Target, a 2Fe-2S iron-sulfur cluster binding domain-containing protein from Bacillales: MAKIQFQTSGKVVEFEAGVETNLLASAIRNNAELPYKCGGGLCGTCKIHVEEGAENLTKIRKHETHRLTEEQLANGYRLACMSFATGDVKVTWDGNVKVKENAKLKAHWESK

Starting nanobody, numbered sequentially along the chain: EVQLVESGGGLVQAGGSLRLSCVASGIISSLDTMAWYRQPPGNERDWVATILIELLFYADSVKGRFTVSRDNAKNTLYLQMNSLEPEDTATYYCWDMRNDIWGQGTLVTVSS

Co-folded model of the target and the binder:
């Protein structure tokens, strides 16, 4: 098993190592309090800093470069909605930004 | 290579409904990270909706009126558009976020 450590909220999520696991989807499913808005890399609200395990995240996508500068990417910033983990990773974010979808979103994911 | 083809656009009166389809062809993915965008005439491309694994996100302007769904057996993503308004007039595109691939678009015109 591998772990995503959402350090800002203190949540830890276990998943099967080697299976690509989206950071934002995992955070929402497990109430890790990661801020988000669009879910699709457009707004930049799901910006995280990778503290450990950057090598276990999917490569930087072209779309991320429209929201994050080259300096931010070089310093370990990513968009959670565009990032998939395959192994252990530890991330933080600015705890002053809290944007969540309403209850309709939560009910939809539980019906699968 | 994955290719995306949108269809289902057309002319509809305000208050009407349309269902757009986005068919993936080529090397098949799970369609687990897809989005709908639209480009109104003379304007920039706007985000409409995202499916991220089992999570659904909608722009405020379309919440309650538009629904995203998928049929993995047909490799097809759908956008059901109800209660259409003239402001919904645009070319609608699907986007495969994982592969960074866009479709060619399908035009929706909503007349008053």
């Amino acid at each position: 098993m591998a772990k995503i450590q959402f350090q800002t909220s203190g949540k830890v999520v276990e998943f099967e190592a080697g299976v690509e696991t989206n950071l934002l989807a995992s955070a929402i499913r497990n109430n890790a309090e990661l801020p988000y808005k669009c879910g699709g890399g457009l707004c930049g609200t799901c910006k995280i800093h990778v503290e450990e395990g950057a090598e276990n995240l999917t490569k930087i996508r072209k779309h991320e470069t429209h929201r994050l500068t080259e300096e931010q990417l070089a310093n370990g910033y990513r968009l959670a909605c565009m990032s998939f983990a395959t192994g252990d990773v530890k991330v933080t974010w600015d705890g002053n930004v809290k944007v969540k979808e309403n209850a309709k979103l939560k009910a939809h994911w539980e019906s699968k | 290579e994955v290719q995306l083809v949108e269809s289902g656009g057309g002319l509809v009166q305000a208050g009407g409904s349309l269902r757009l389809s986005c068919v993936a062809s080529g090397i098949i993915s799970s369609l687990d990270t897809m989005a709908w965008y639209r480009q109104p005439p003379g304007n920039e491309r706007d985000w409409v909706a995202t499916i991220l694994i089992e999570l659904l996100f909608y722009a405020d302007s379309v919440k309650g009126r538009f629904t995203v769904s998928r049929d993995n057996a047909k490799n097809t993503l759908y956008l059901q558009m109800n209660s259409l308004e003239p402001e919904d007039t645009a070319t609608y595109y699907c986007w495969d976020m994982r592969n960074d691939i866009w479709g060619q678009g399908t035009l929706v015109t909503v007349s008053s």

The target site comprised a helical patch (L24, A25, I28, R29) with nearby N22, a loop from Y36 to L42, and a region containing R61, K62, H63, C81, M82 and F84. The binder's CDR2 faced the patch and loop, while CDR3 reached G40, R61, H63 and F84. All structures and binding effects were predicted from modelled interfaces, not measured. Each trial was compared with the reference, the best design up to that point. Substitutions were always in the binder, and their contact partners in the target.

Trial 1 was W95->L/R98->L in CDR3. W95 had packed against H63, while R98 had formed a salt bridge with E20, a backbone hydrogen bond to R61 and a contact with F84. The predicted outcome was a gain, and this became the reference. The pose shifted: L95 only grazed H63, L98 lay against R61 and F84, and binder D100 reached K62. A nonpolar residue beside F84 may have offset the lost salt bridge, though neither substitution was tested alone.

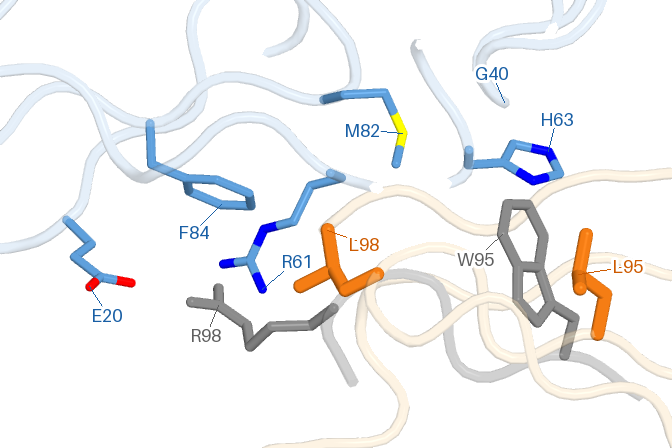
R98->L and W95->L near target E20, R61, H63 and F84, with old side chains gray, new ones orange and target residues blue. In every panel, a dashed line is a polar contact in that particular model; a bond that most other predictions lack is treated as absent in the text.

Trial 2 was F57->Y/L98->K. F57 in CDR2 had touched I28, Y36, C38 and G39, and L98 had touched R61 and F84. With these introduced, the predicted complex was far weaker, and no reliable pose emerged. A hydroxyl in a nonpolar contact or a positive charge beside R61 could have been responsible.

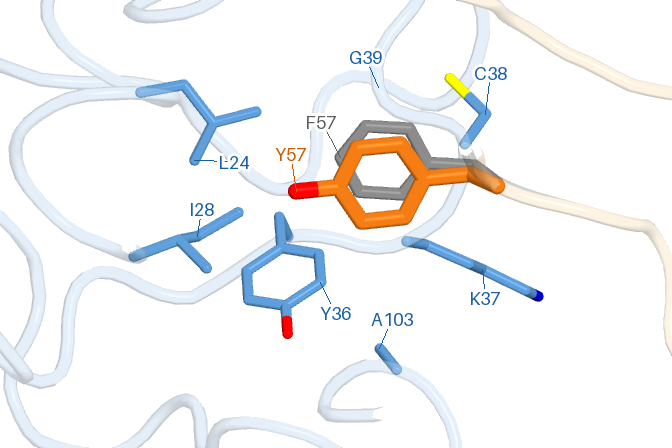
F57->Y near target I28, Y36, C38 and G39, with the variant overlaid on the earlier pose.

Trial 3 was T50->N/L95->I/L98->A. T50 in CDR2 had hydrogen-bonded to the C38 backbone and touched G39, L95 had grazed H63, and L98 had covered R61 and F84. Swapped in, the set impaired predicted binding. N50 kept the hydrogen bond but lost G39, I95 had no stable partner, and A98 kept only R61. The thinner packing probably outweighed a new contact between binder M97 and H63.

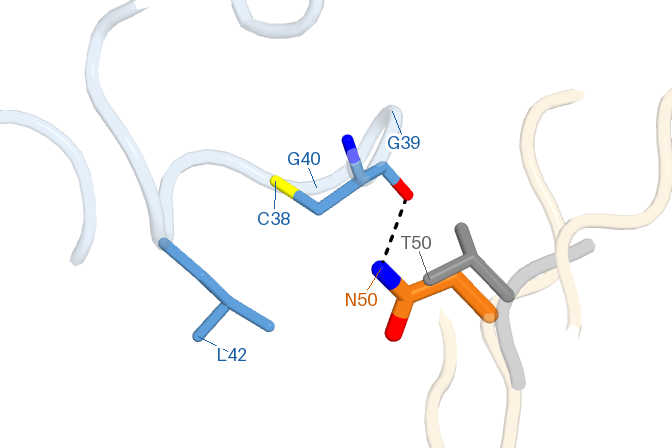
T50->N beside target C38, G39, G40 and L42.

Trial 4 was M97->N in CDR3, where methionine had rested on G40 and M82. The computed outcome was a gain, and N97 was carried forward. It hydrogen-bonded to the G40 backbone and, through both side chain and backbone, to H63. Binder L98 picked up M82 and N99 bonded to R61, while D100 lost a bond to H63. A compact amide seemed to suit these polar partners better than methionine.

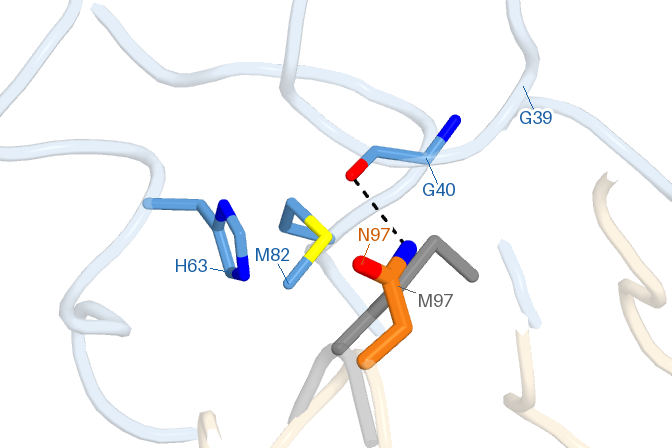
M97->N among target G39, G40, H63 and M82.

Trial 5 was F57->I, replacing the ring that lay across I28, Y36, C38 and G39. The modelled complex was tighter, and this became the reference. I57 touched only Y36, but in a shifted pose the binder's framework W47 traded L42 for K37 and a hydrogen bond to the C38 backbone. Binder N97 gave up its side-chain hydrogen bonds and packed against H63. The smaller residue may have let the target loop settle better against the framework.

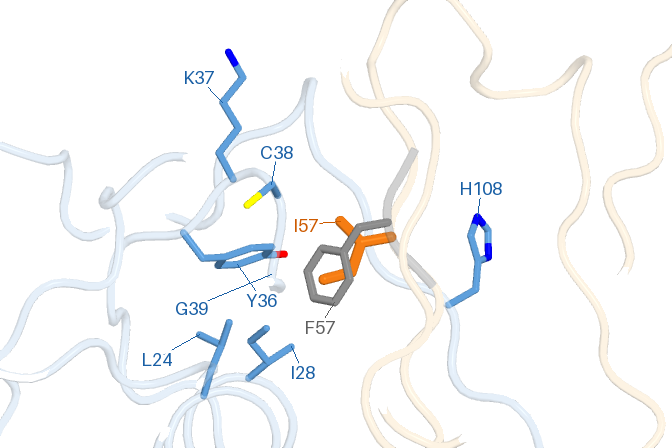
F57->I near target I28, Y36, K37, C38 and G39.

Trial 6 was T50->V/E54->Y/I57->E, all in CDR2. T50 had bonded to the C38 backbone, E54 had paired with R29, and I57 had touched Y36. The set severely impaired predicted binding and left no dependable pose. It removed a hydroxyl and a salt bridge and put a charge at a nonpolar contact, so the cause could not be isolated.

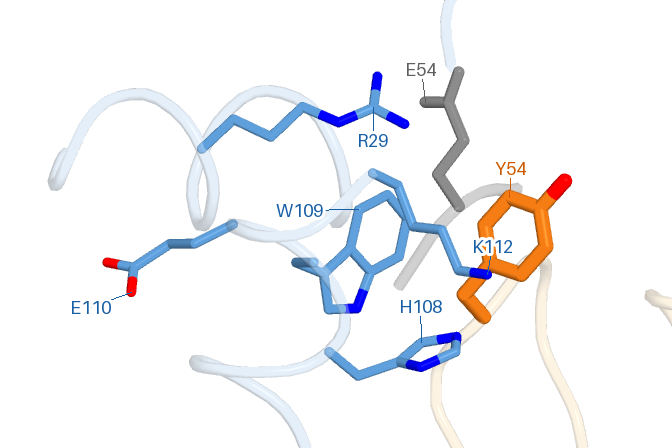
E54->Y near target R29, H108, W109 and K112.

Trial 7 was T33->I in CDR1, where threonine had only brushed F84. The predicted outcome was a large loss. I33 still hardly reached F84, but the pose moved, bringing binder L95 onto L42 and costing N97 its packing against H63. The bulkier residue may have disturbed how the binder sat, although its own contacts explained little.

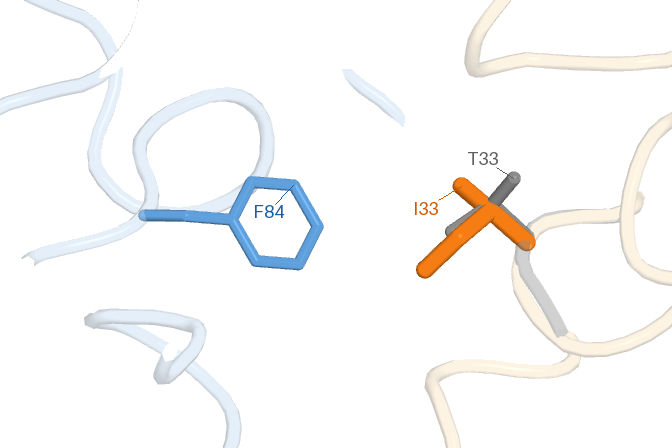
T33->I near target F84, with the earlier binder overlaid on the new pose.

Trial 8 was E54->T/N97->R. E54 had paired with R29, and N97 had nestled against G40 and H63, with a backbone hydrogen bond to the latter. The predicted complex was much weaker, with no trustworthy pose. Arginine may have been too long for the space by G40, but its effect could not be separated from that of T54.

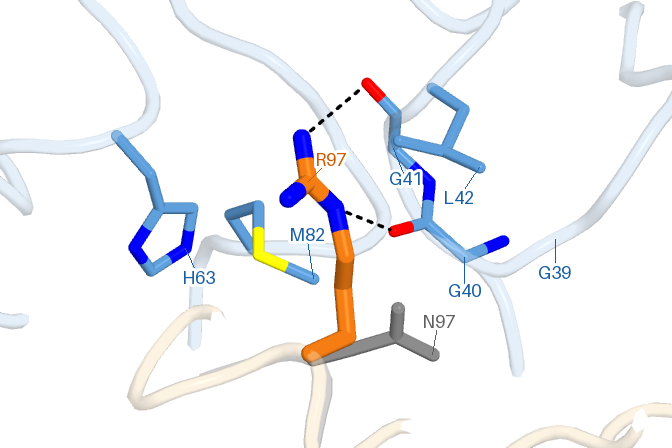
N97->R near target G39, G40, H63 and M82.

Trial 9 was I53->V in CDR2, where isoleucine had touched N22, A25 and F84. The swap did not appreciably alter predicted binding, and the reference stayed. V53 kept only A25, suggesting that the other two contacts contributed little.

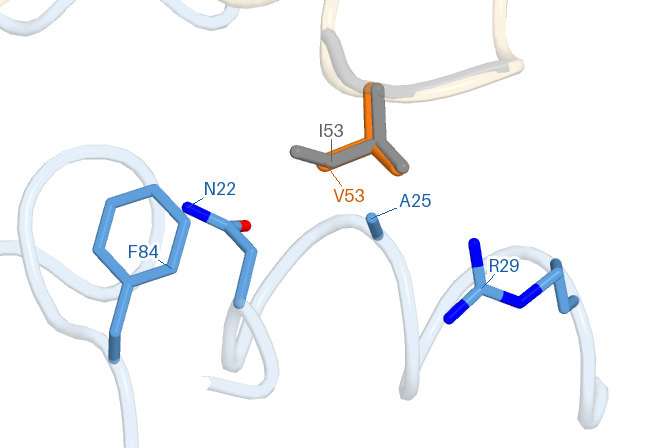
I53->V near target N22, A25, R29 and F84, with the earlier binder overlaid on the new pose.

Trial 10 was L95->Y, at a leucine lying just within reach of L42 and H63. The computed outcome was a loss. Y95 packed against L42, but binder N97 lost its packing on H63, and D100 lost its K62 contact and a hydrogen bond to H63. The ring probably displaced its CDR3 neighbours.

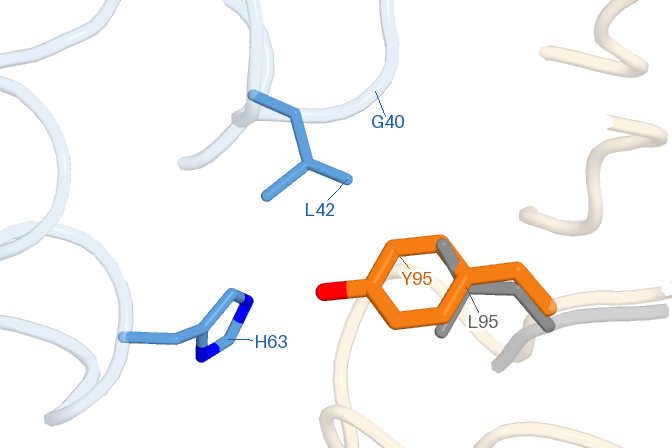
L95->Y beside target G40, L42 and H63.

Trial 11 was I53->R/E54->I/D100->N. I53 had touched N22, A25 and F84, E54 had paired with R29, and D100 in CDR3 had contacted K62 and bonded to H63. The modelled complex was far weaker, and its pose was unresolved. Removing two acids and adding an arginine plausibly worked against a surface carrying R29, R61 and K62.

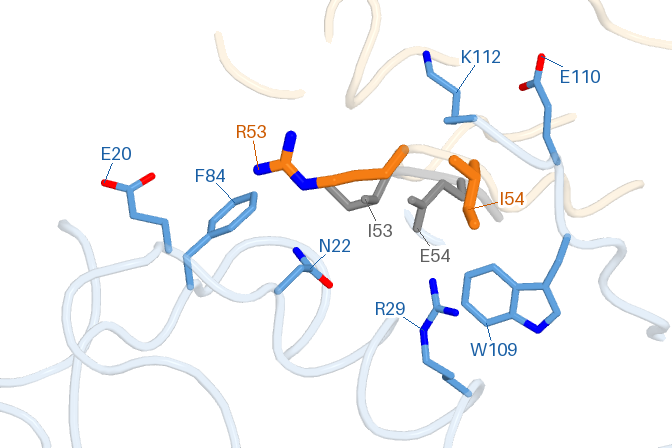
I53->R and E54->I near target N22, R29 and F84, with the variant overlaid on the earlier pose.

Trial 12 was T50->Y/L56->F in CDR2. T50 had bonded to the C38 backbone and touched G39, whereas L56 had no consistent partner. The pair strongly impaired predicted binding. Y50 touched C38, G40 and L42 without the hydrogen bond, and F56 remained unengaged. As the pose shifted, binder W47 lost K37 and its bond to C38, and L52 lost A25. Crowding of the target loop by tyrosine seemed the likelier cause.

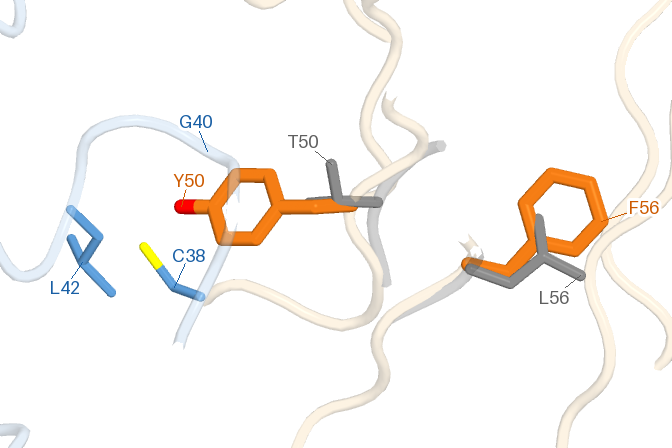
T50->Y and L56->F with target C38, G40 and L42, the earlier binder overlaid on the new pose.

Trial 13 was I53->Y/L55->F/N97->I. I53 had touched N22, A25 and F84, L55 in CDR2 had touched I28, and N97 had engaged G40 and H63. The predicted outcome was a large loss. In a shifted pose, Y53 kept the same partners, F55 spread over A25, I28 and R29, and I97 exchanged H63 for M82. Losing H63 may have mattered, as may the bulk of two new rings.

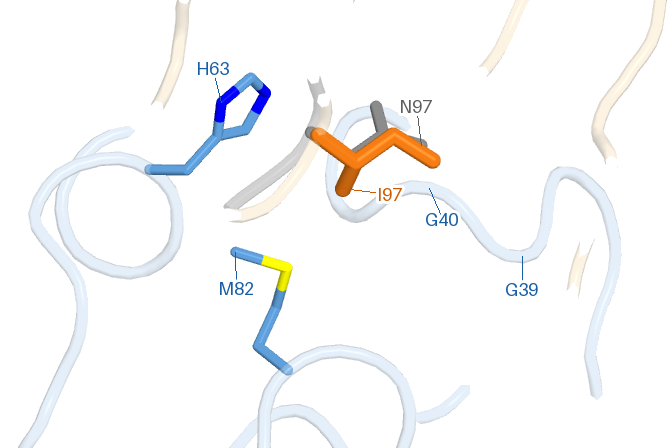
N97->I among target G39, G40, H63 and M82.

Trial 14 was I53->V/E54->G/L55->I. I53 had contacted N22, A25 and F84, E54 had formed the R29 salt bridge, and L55 had touched I28. The predicted complex was tighter, and all three were carried forward. The V53 backbone hydrogen-bonded to R29, G54 only skimmed R29, and I55 covered A25, I28 and R29. Since V53 alone had been neutral, the gain probably needed one or both neighbours, perhaps with glycine letting CDR2 bend toward the helix.

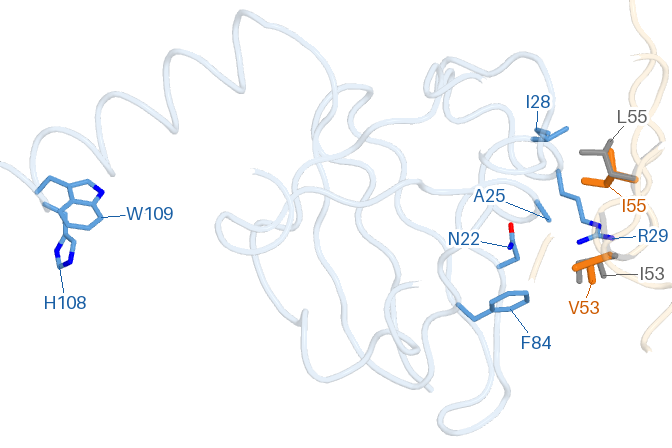
L55->I and I53->V beside target N22, A25, I28 and R29.

Trial 15 was N97->S, where asparagine had packed against G40 and H63 and made a backbone hydrogen bond to H63. The swap sharply impaired predicted binding. S97 kept G40 and the backbone bond but no longer packed against H63. Serine was apparently too short, so polarity alone did not suffice.

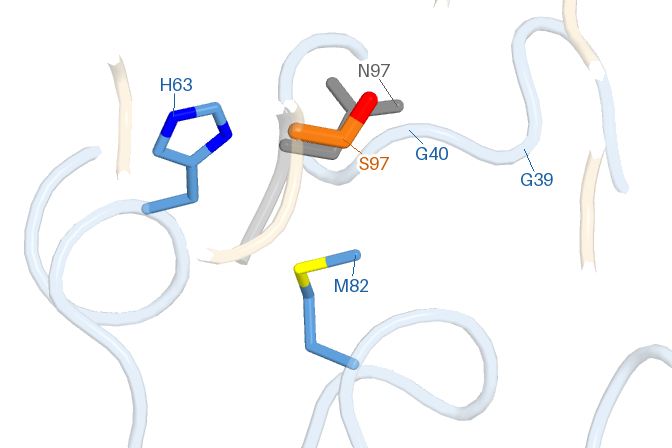
N97->S among target G39, G40, H63 and M82.

Trial 16 was L52->F/D100->H. L52 in CDR2 had sat against N22, L24 and A25, while D100 had formed a salt bridge with K62 and a hydrogen bond to H63. The computed outcome was a large loss, with no credible pose. Either a poorly fitting ring or the missing negative charge could have accounted for it.

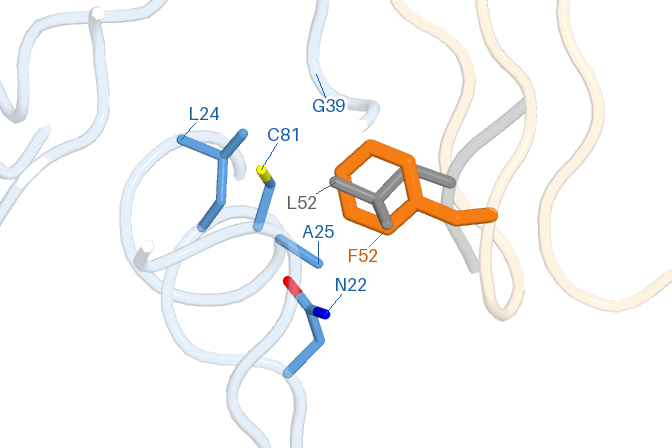
L52->F near target N22, L24, A25 and C81.

Trial 17 was L52->I/N97->Y. L52 had touched N22, L24 and A25, and N97 had engaged G40 and H63. The modelled complex was much weaker. I52 exchanged A25 for C81, while Y97 bonded to the G39 backbone and lay against G40 and M82, abandoning H63. The result was consistent with a need for the H63 contact, though I52 may have contributed.

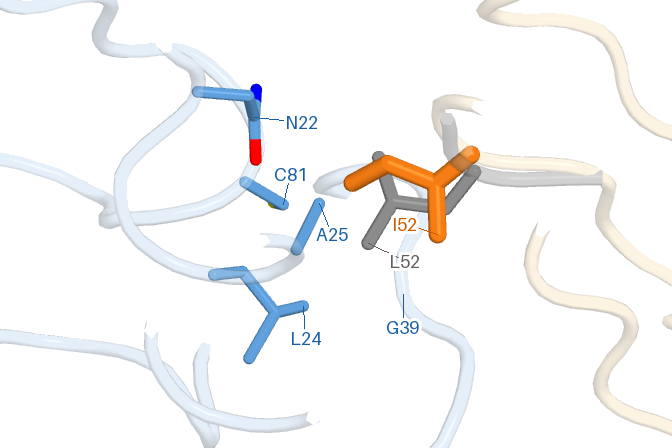
L52->I near target N22, L24, A25 and C81, with the earlier binder overlaid on the new pose.

Trial 18 was L52->M, replacing the leucine against N22, L24 and A25. The swap impaired predicted binding. M52 kept those partners and added G39 and C81, so the contacts did not explain the loss. Leucine's particular shape may simply have fitted better.

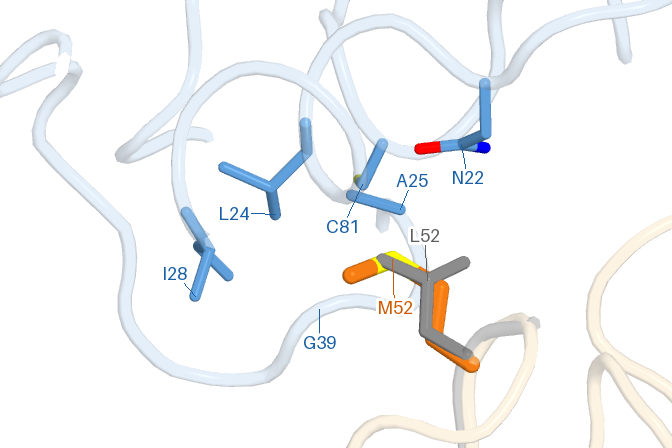
L52->M among target N22, L24, A25, G39 and C81.

The best design came from trial 14 and carried I53->V/E54->G/L55->I/F57->I/W95->L/M97->N/R98->L. It had a confidently modelled interface and far better predicted binding than the start.

Final nanobody: EVQLVESGGGLVQAGGSLRLSCVASGIISSLDTMAWYRQPPGNERDWVATILVGILIYADSVKGRFTVSRDNAKNTLYLQMNSLEPEDTATYYCLDNLNDIWGQGTLVTVSS

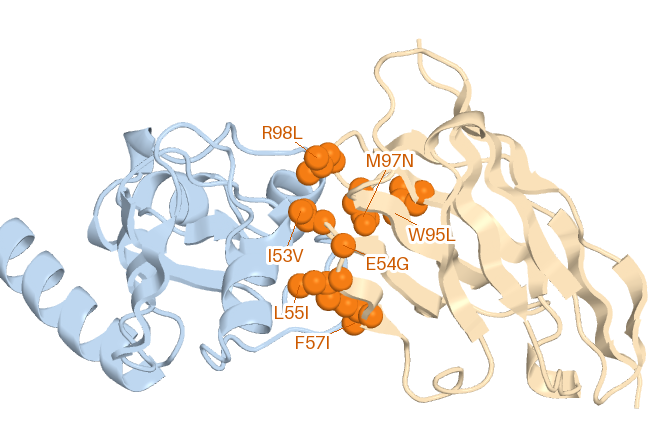
The final complex, target pale blue and binder pale orange, with side chains that differ from the start shown as orange spheres.

For this target, the predictions favored medium-sized aliphatic side chains in CDR2: L52 and I55 against the helical patch, and I57 against Y36. The R29 salt bridge was dispensable in the V53/G54/I55 combination. The target loop was held by binder W47 and T50, both hydrogen-bonded to the C38 backbone, and by framework Y37 and W102 against L42. In CDR3, the favored arrangement had an asparagine at 97 fitted between G40 and H63, leucines at 95 and 98, the latter covering R61, M82 and F84, and the acidic D100 facing K62 and H63.

In the binder, the predictions argued against isoleucine at 33, methionine at 52, tyrosine at 95, and serine or methionine at 97. Aromatic rings at 50 and 52 and added positive charges also fared poorly, though only in combinations. Extra contacts did not reliably help, and variants that cost N97 its packing against target H63 were consistently predicted to bind more weakly.